A nanobody against a gamma-glutamylcyclotransferase AIG2-like domain

A tyrosine flanked in sequence by two glutamates marked the site on this target, a gamma-glutamylcyclotransferase AIG2-like domain-containing protein from Bacteroidota. The binder was a nanobody (VHH). All structures and outcomes described here were computed, and no affinity was measured.

Target sequence: MVHLFSYGTLQKEQVQLETFGRLLEGEKDILTGYTMKMVEITDPEVLRKSNQKYHPILELSGDSSDEVEGMLFEVTEEEILRADEYEVDDYKRIETVFKSGKKGFIYVAK

Starting nanobody: QVQLVETGGGLVQPGGSLRLSCTASGFTFSSYNMHWVRQAPGKGLEWLSSIGKREGFTSYADSVKGRFTISRDNAKNTLYLQMNSLQPDDTAVYFCARFSGGLYYVYYDYWGQGTQVTVSS

The two are predicted to dock like this:
Amino acid sequence: MVHLFSYGTLQKEQVQLETFGRLLEGEKDILTGYTMKMVEITDPEVLRKSNQKYHPILELSGDSSDEVEGMLFEVTEEEILRADEYEVDDYKRIETVFKSGKKGFIYVAK
Amino acid sequence: QVQLVETGGGLVQPGGSLRLSCTASGFTFSSYNMHWVRQAPGKGLEWLSSIGKREGFTSYADSVKGRFTISRDNAKNTLYLQMNSLQPDDTAVYFCARFSGGLYYVYYDYWGQGTQVTVSS
Repeated sequence: MVHLFSYGTLQKEQVQLETFGRLLEGEKDILTGYTMKMVEITDPEVLRKSNQKYHPILELSGDSSDEVEGMLFEVTEEEILRADEYEVDDYKRIETVFKSGKKGFIYVAK
Repeated sequence: QVQLVETGGGLVQPGGSLRLSCTASGFTFSSYNMHWVRQAPGKGLEWLSSIGKREGFTSYADSVKGRFTISRDNAKNTLYLQMNSLQPDDTAVYFCARFSGGLYYVYYDYWGQGTQVTVSS
């Protein structure tokens, strides 16, 4: 078992079912050294179909006082392969240590 | 120009089957996860199924698991949805969508125009 951090839609049970076919177990944790920003979606077709105006991104700040609250989920190494495939190719998986002292993975922009 | 075109919809009796196709052009189809989403009359969008770009992992909404099968043929730039045991509640416009989101947000950057499926006696 390894840990996977989410500040976004993976916290929703439907996304867990879509990605892994099961509900995940997790605990609250904090990612330090990053900030979360919302990016506006401007494509009219996407706006019309999705009814979603913004999506979050993680940005490395390098300042340990910057924190992102989220959930740290327990997943198998096979399930990490599913997560890697689900994620858009513009993102890469890296390992870090959370405020709790636990190690785990996040997805960040390449 | 990115295009997605769904075909294969129609009228079918309860218990029947249909196979939907979605032909993609204007992008490298094999580089994208693809999803099927439907919209029943007067309802919001309902995600149905997804298929991965490399390993081909599939996932299904509980409402269709066991009845629907997603597949893709990258040589033909085509996404498929085999729908079996159709019921009146499956009546909807069915869309294929190119997924450009991730575990942190759901995002479909291109959609087809949809194909109507009607299940009625």

Numbering runs sequentially along each chain and follows no antibody scheme. In the starting model, that tyrosine, target Tyr86, met binder Asn33 of CDR1 and Phe99 of CDR3. CDR2 gathered around target Glu85, while CDR3 reached the target's N-terminal strand and the loop after it. Each variant was made from the best design so far, the incumbent, and compared with it.

The first variant carried Tyr104Asp and Val106Gly in CDR3. The tyrosine had lain against target Ser6, Tyr7 and Tyr107 and hydrogen-bonded to the backbone of Phe5 and Tyr107, while the valine had only grazed the target. Computed binding rose sharply, and this became the incumbent. Asp104 formed hydrogen bonds with target Ser6 and the backbone from Tyr7 to Leu10. A run of backbone amides can cradle a carboxylate, which probably contributed, although the glycine may also have let CDR3 settle.

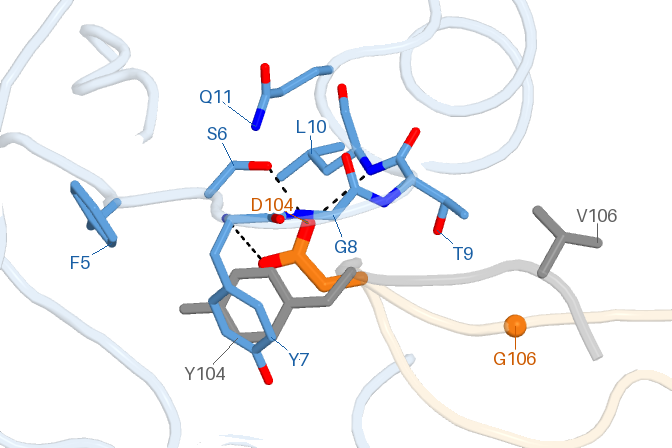
Tyr104Asp and Val106Gly near target Phe5 to Gln11, with old side chains gray, new ones orange and target residues blue. Throughout, dashed lines are the polar contacts of just the one model drawn; the discussion ignores those that don't recur across predictions.

In CDR2, Gly52Thr replaced a residue that had scarcely reached target Glu85. The swap was predicted to strengthen binding and was carried forward. Thr52 hydrogen-bonded to target Glu85 and rested against both it and Tyr86, apparently filling a small gap while offering the acid a hydroxyl.

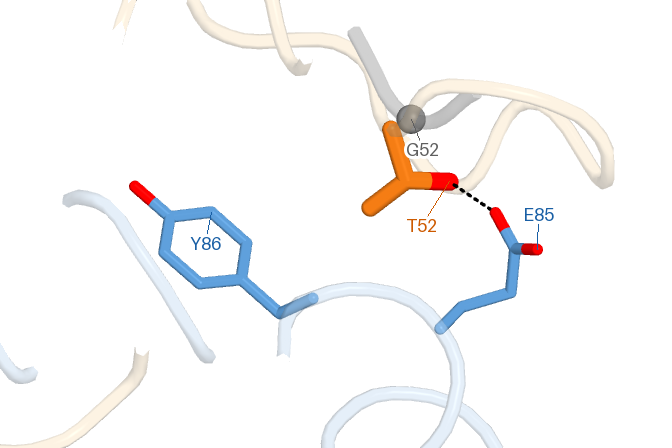
Gly52Thr beside target Glu85 and Tyr86.

Gly101Arg and Leu103Tyr came together in CDR3. The glycine had brushed target Tyr86 and Val88, and the leucine had nestled among target Phe20, Ala83, Tyr86, Glu87 and Tyr107. The pair was expected to hurt badly and was dropped. The variant could not be placed on the target with confidence, so crowding by either larger side chain remained a conjecture.

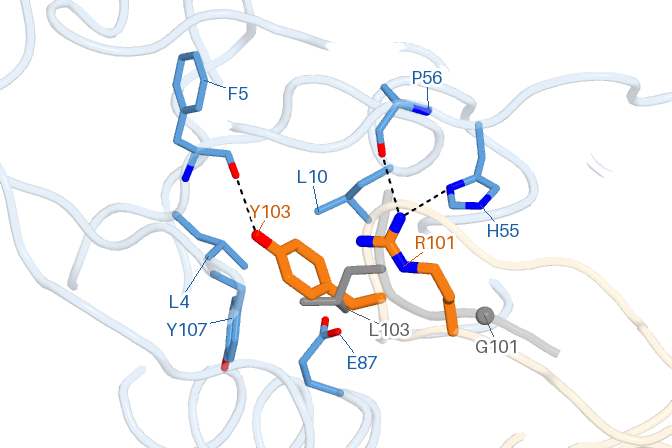
Leu103Tyr and Gly101Arg with target Leu4, Phe5, Leu10, Glu87 and Tyr107.

The next variant combined Arg54Phe and Phe57Leu in CDR2. The arginine's backbone had hydrogen-bonded to target Glu85, and the ring of Phe57 had covered target Leu81, Arg82 and Glu85. Computed binding fell steeply, and the incumbent stood. No reliable pose emerged to show which swap was responsible.

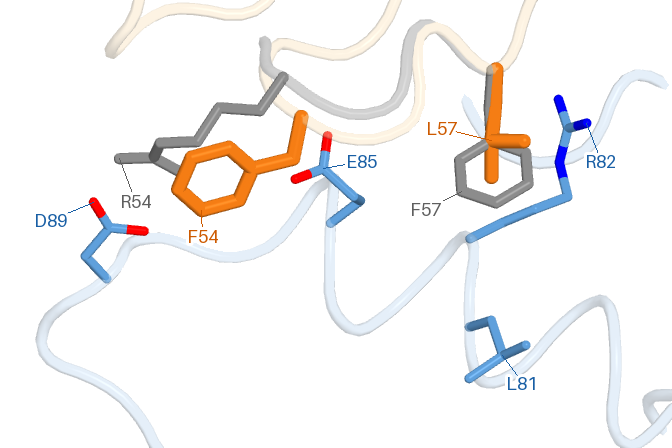
Phe57Leu and Arg54Phe, laid onto the incumbent's pose, near target Leu81, Arg82, Glu85 and Asp89.

Leu103Tyr was then paired with Tyr110Phe, also in CDR3. Besides its side-chain contacts, Leu103 had made backbone hydrogen bonds to target Thr9, Leu10 and Glu87, whereas Tyr110 had no lasting partner. These swaps were predicted to destabilize the complex greatly and were not kept. Tyr103 reached toward target Leu4 and Phe5, giving up the bonds to Thr9 and Leu10 and the contacts with Ala83 and Tyr86. Phe110 merely skimmed target Asp43. A ring too large for the leucine's place seemed the likelier cause, though it was never tested alone.

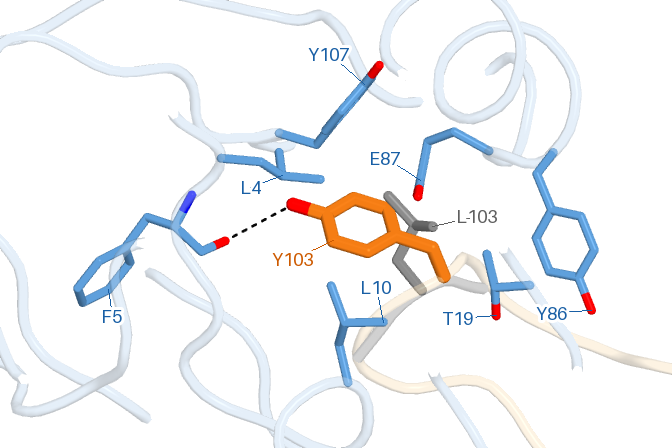
Leu103Tyr among target Leu4, Phe5, Leu10, Tyr86 and Tyr107.

Another variant joined Ser50His in CDR2 to Tyr110Glu in CDR3. The serine had hydrogen-bonded to the backbone of target Glu18, and the tyrosine had made no regular contact. Computed binding was essentially unchanged, so the incumbent stayed. His50 preserved that bond and added contacts with target Thr19 and Tyr86, while Glu110 found no partner. Binder Leu103 lost its backbone bond to target Leu10, so gains and losses may have cancelled.

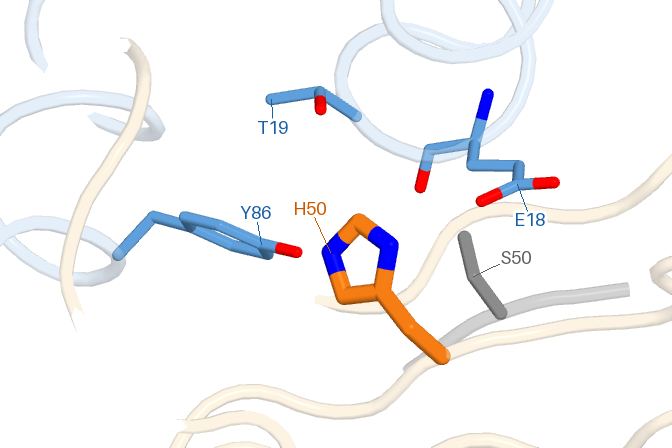
Ser50His beside target Glu18, Thr19 and Tyr86.

Thr52Ile in CDR2 and Phe99Tyr in CDR3 altered residues that both touched target Tyr86, the threonine also bonding to Glu85. The variant was predicted to weaken binding severely and was set aside. Both new residues still met Tyr86, but isoleucine could not supply the hydrogen bond, and binder Phe57 came away from target Leu81 and Glu85. This suggested trouble at position 52 without clearing Tyr99.

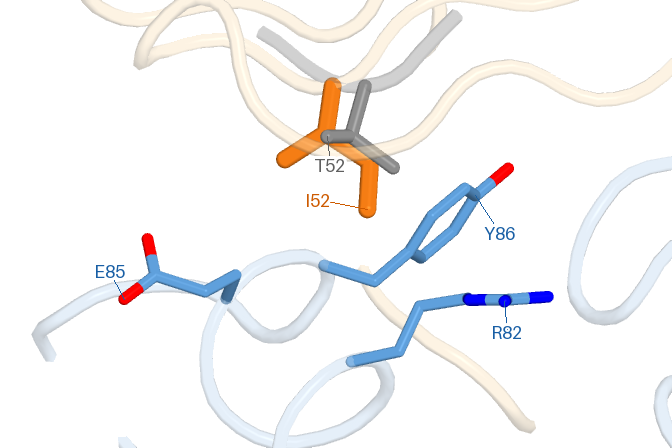
Thr52Ile near target Arg82, Glu85 and Tyr86.

Thr52Leu changed only that threonine, the neighbor of target Glu85 and Tyr86. Computed binding dropped far below the incumbent's, and the threonine was retained. Leu52 touched both residues without a hydrogen bond, while binder Asn33 and His35 lost contacts with target Tyr86. Taken with glycine and isoleucine, this implied that the position needed a compact side chain able to bond to the acid.

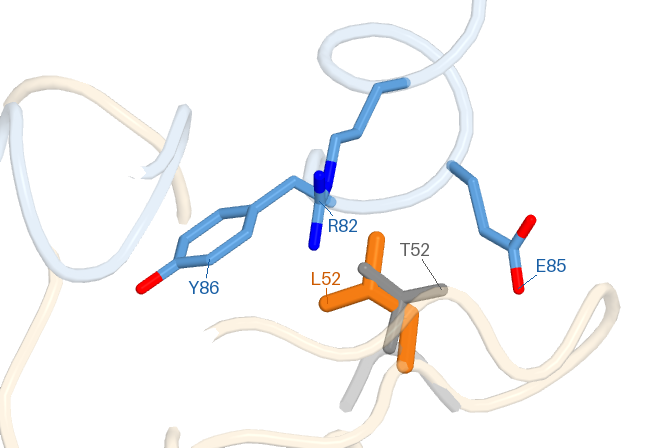
Thr52Leu near target Arg82, Glu85 and Tyr86.

Phe57Met in CDR2 and Tyr105Ile in CDR3 replaced two aromatic residues. The former had lain across target Leu81, Arg82 and Glu85, and the latter against target His55, Pro56 and Tyr91. The pair was expected to make little difference and was not adopted. Met57 exchanged target Leu81 for Tyr86, Ile105 met target Tyr7 and Pro56, and binder Ser31 engaged target Asp89. The new contacts may have made up for those lost.

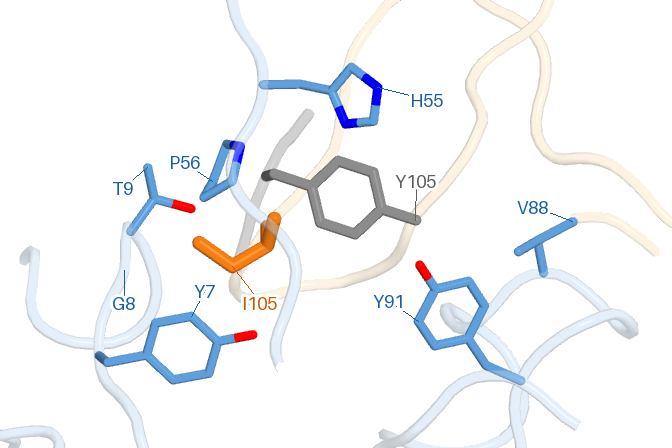
Tyr105Ile with target Tyr7, His55, Pro56 and Tyr91.

Phe57Leu next appeared with Gly102Ala in CDR3. The phenylalanine had rested on the target helix bearing Leu81 and Glu85, and the glycine had lightly touched target Tyr86, Glu87 and Val88. A large loss of binding was predicted, leaving the incumbent in place. Leu57 no longer reached target Leu81, Ala102 met target Tyr91, and binder Leu103 lost its backbone bond to target Leu10. Each of those losses had been tolerated in another variant, so the contacts did not readily explain the result.

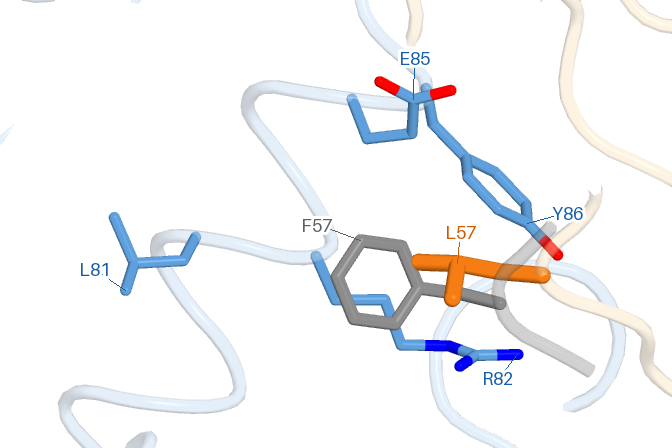
Phe57Leu beside target Leu81, Arg82, Glu85 and Tyr86.

Arg54Lys in CDR2 and Asp104Glu in CDR3 each preserved a charge. Arg54 had bonded through its backbone to target Glu85, and Asp104 had engaged the target from Ser6 to Leu10. Together they were predicted to stabilize the complex, and the variant became the incumbent. Lys54 kept the backbone bond. The Glu104 side chain bonded to target Ser6 and the backbone of Tyr7 and Gly8, though no longer that of Thr9 and Leu10, and binder Gly106 gained a backbone bond to target Gln52. The longer acid may have let CDR3 sit more comfortably, but neither swap could be credited alone.

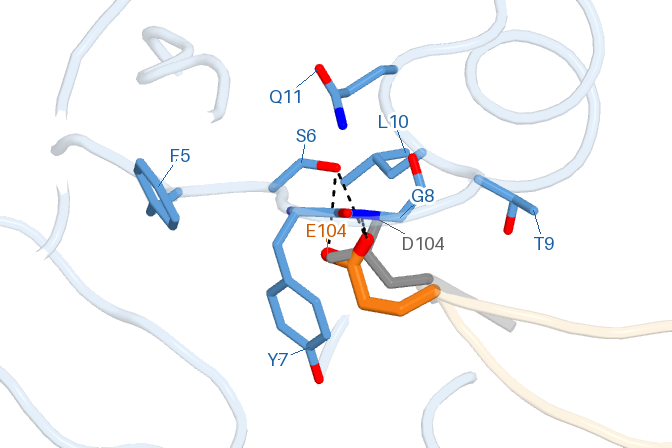
Asp104Glu alongside target Phe5 to Gln11.

Glu104Asp and Tyr108Leu followed in CDR3. The glutamate had held the target's Ser6 to Thr9 segment, while the tyrosine had only brushed target Glu18 and Lys49. Computed binding went down, and neither swap was kept. Asp104 regained its earlier bonds and Leu108 made no lasting contact, but binder Lys54 and Leu103 lost backbone bonds to target Glu85 and Leu10, respectively. The result fitted a preference for glutamate, although removing the tyrosine could also have mattered.

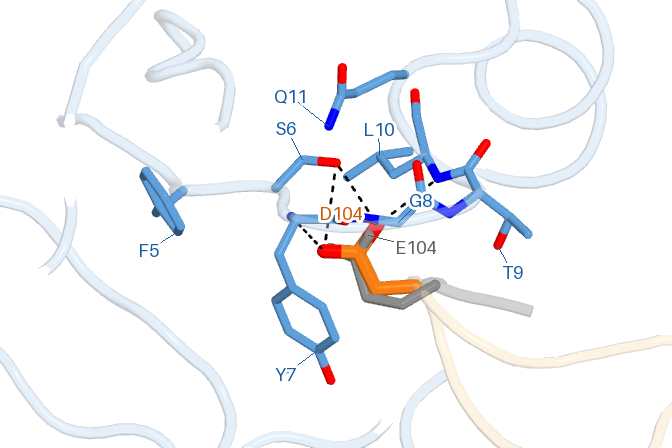
Glu104Asp alongside target Phe5 to Gln11.

Glu104Val, a single swap, replaced the carboxylate that bonded to target Ser6, Tyr7 and Gly8. It was expected to hurt greatly, and the glutamate stayed. Val104 touched target Tyr7, Pro56 and Tyr91 and kept the backbone pairing with Thr9, but its side chain could accept no hydrogen bonds. Nonpolar contact was apparently a poor substitute for an acid at this loop.

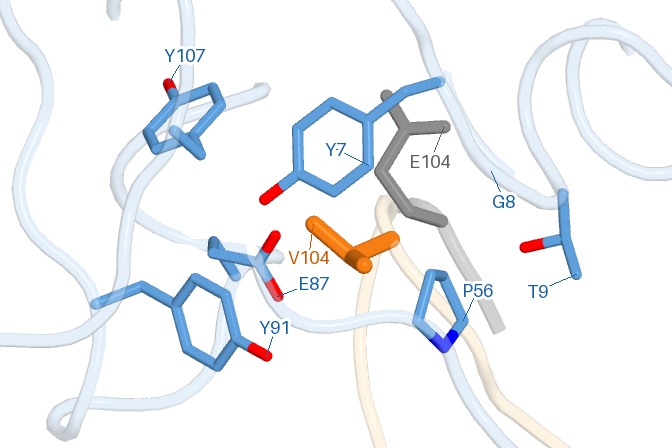
Glu104Val with target Tyr7, Gly8, Thr9, Pro56 and Tyr91.

In CDR1, His35Tyr changed a residue that leaned on target Glu18 and hydrogen-bonded to Tyr86. The swap was predicted to weaken binding sharply and was discarded. Tyr35 still touched Glu18 but made no bond to Tyr86, probably because the longer side chain could not place a polar atom where histidine had.

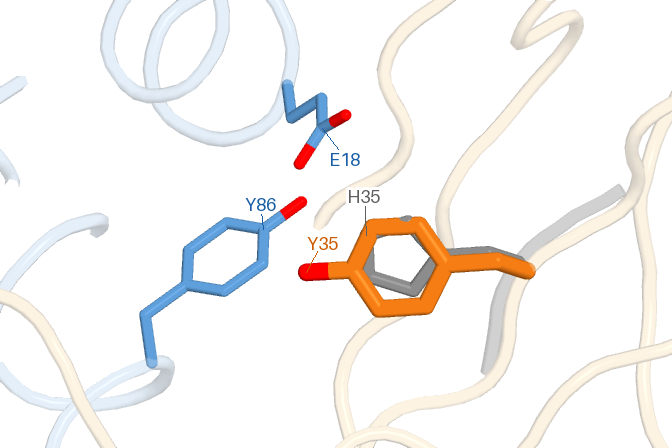
His35Tyr with target Glu18 and Tyr86.

Asn33Ser in CDR1 came with Thr58Ser in CDR2. The asparagine had touched target Tyr86 and bonded to its backbone, and the threonine's backbone had bonded to target Arg82. Computed binding went down by a wide margin, so the incumbent remained. Ser58 kept its bond, whereas Ser33 touched Tyr86 without one, and binder Glu55 came close to the like charge of target Glu85. The shorter reach at position 33 was a plausible cause, though not an isolated one.

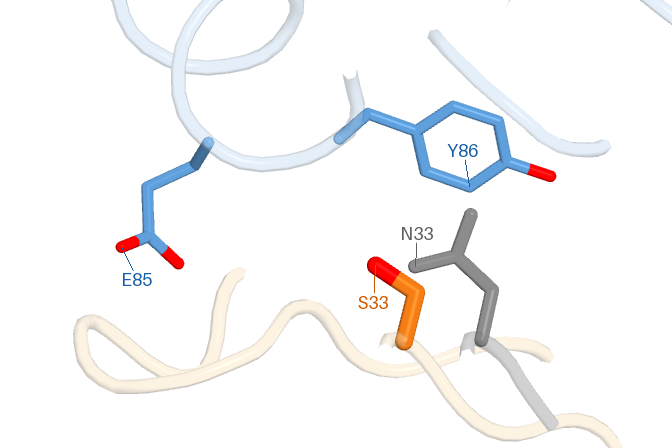
Asn33Ser beside target Glu85 and Tyr86.

Gly102Ile and Tyr107Ser were made together in CDR3. The glycine had only skimmed target Tyr86, Glu87 and Val88, while binder Tyr107 had lain against target Ile41, Val46, Ser50 and Gln52. The swaps were predicted to weaken binding and were not carried forward. Ile102 settled against target Val88 and Tyr91, but Ser107 found no lasting partner, and binder Leu103 lost its backbone bond to target Leu10 and its contact with target Tyr107. Losing the aromatic ring, or disturbing the loop with a bulky residue beside Leu103, may have outweighed the new contacts, though the two effects could not be separated.

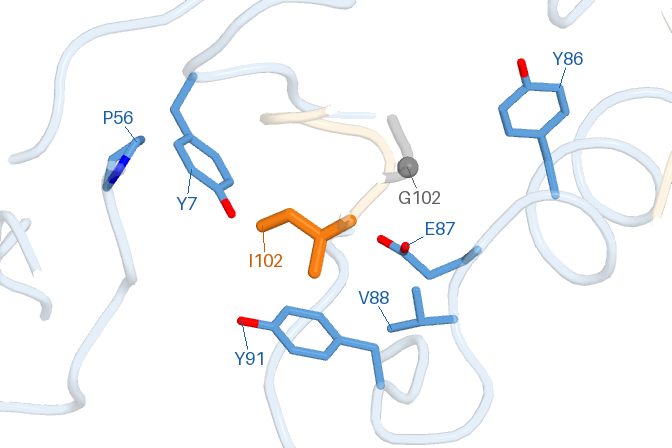
Gly102Ile near target Tyr86, Glu87, Val88 and Tyr91.

Glu55Arg in CDR2 was combined with Tyr108Asp in CDR3. Glu55 had rested against target Glu85, bonding to it through the binder backbone, and Tyr108 had grazed target Glu18 and Lys49. The pair was predicted to destabilize the complex strongly and went no further. Arg55 kept the same contacts, and Asp108 had no regular partner. The contacts left the large effect unexplained, though a new acid near target Glu18 may have been unfavorable.

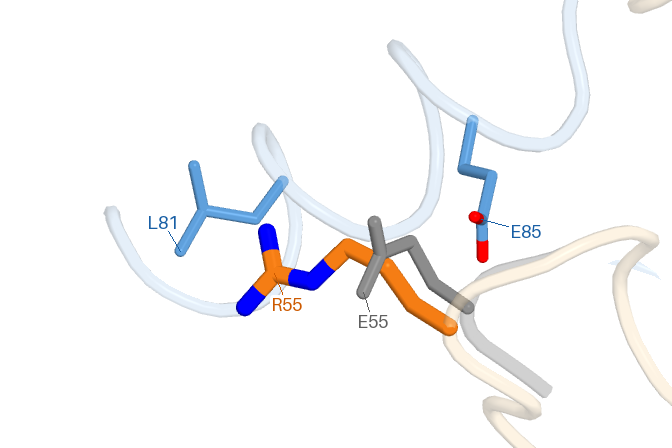
Glu55Arg near target Leu81 and Glu85.

Lys53Thr in CDR2 accompanied Leu103Val in CDR3. The lysine had formed a salt bridge with target Asp89 and bonded to the backbone of Glu87, and the leucine had sat among target Thr19, Ala83, Tyr86, Glu87 and Tyr107. The swaps were expected to hurt severely and were rejected. No dependable pose was obtained. Threonine could not have kept the salt bridge, and valine may have underfilled the leucine's place, but their shares were unknown.

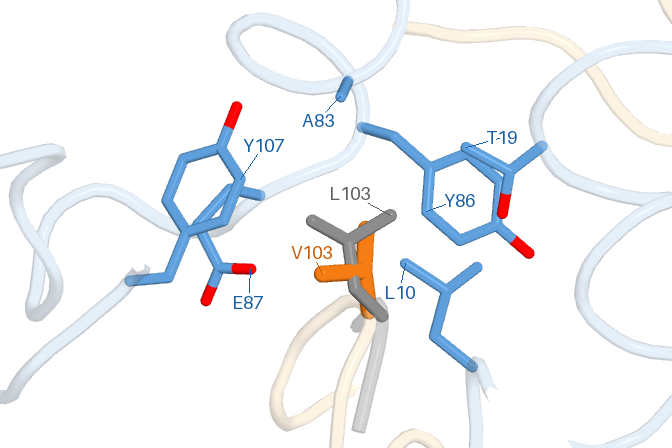
Leu103Val among target Leu10, Thr19, Ala83, Tyr86, Glu87 and Tyr107.

The best design overall was the incumbent established by Arg54Lys and Asp104Glu. It differed from the start by Gly52Thr, Arg54Lys, Tyr104Glu and Val106Gly, had a confidently modelled interface, and was predicted to bind far more strongly.

Final nanobody: QVQLVETGGGLVQPGGSLRLSCTASGFTFSSYNMHWVRQAPGKGLEWLSSITKKEGFTSYADSVKGRFTISRDNAKNTLYLQMNSLQPDDTAVYFCARFSGGLEYGYYDYWGQGTQVTVSS

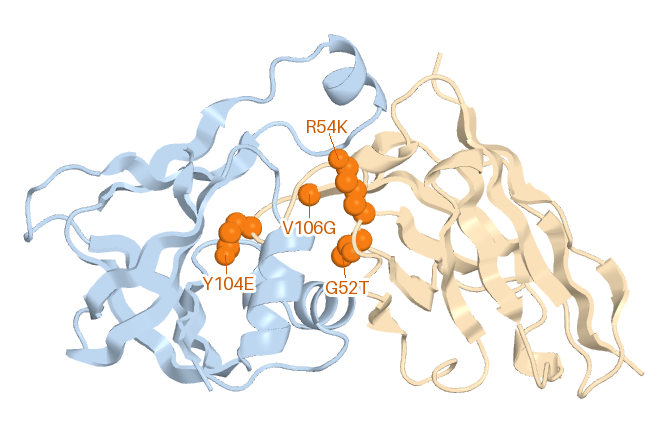
The whole final complex, with the target pale blue, the binder pale orange and the side chains that differ from the start as orange spheres.

Against this target, the predictions favored an acid at binder position 104 facing target Ser6 and the adjoining backbone, with glutamate in the best combination and glycine nearby at 106. They favored leucine at 103, between the target's helices and its Tyr107. Around target Glu85 and Tyr86, they favored polar side chains of closely matched reach, namely binder Thr52, His35 and probably Asn33, with Lys53 pairing with target Asp89.

Binder positions 50, 57, 105 and 110 tolerated some substitutions in the pairs tested. The clearest things to avoid were a nonpolar residue at 104, a bulky aliphatic one at 52 and tyrosine at 35. Variants that resized Leu103, replaced Gly102, Tyr107 or Tyr108, or put leucine at 57 also lost computed binding, although each carried a second swap that may have shared the cost.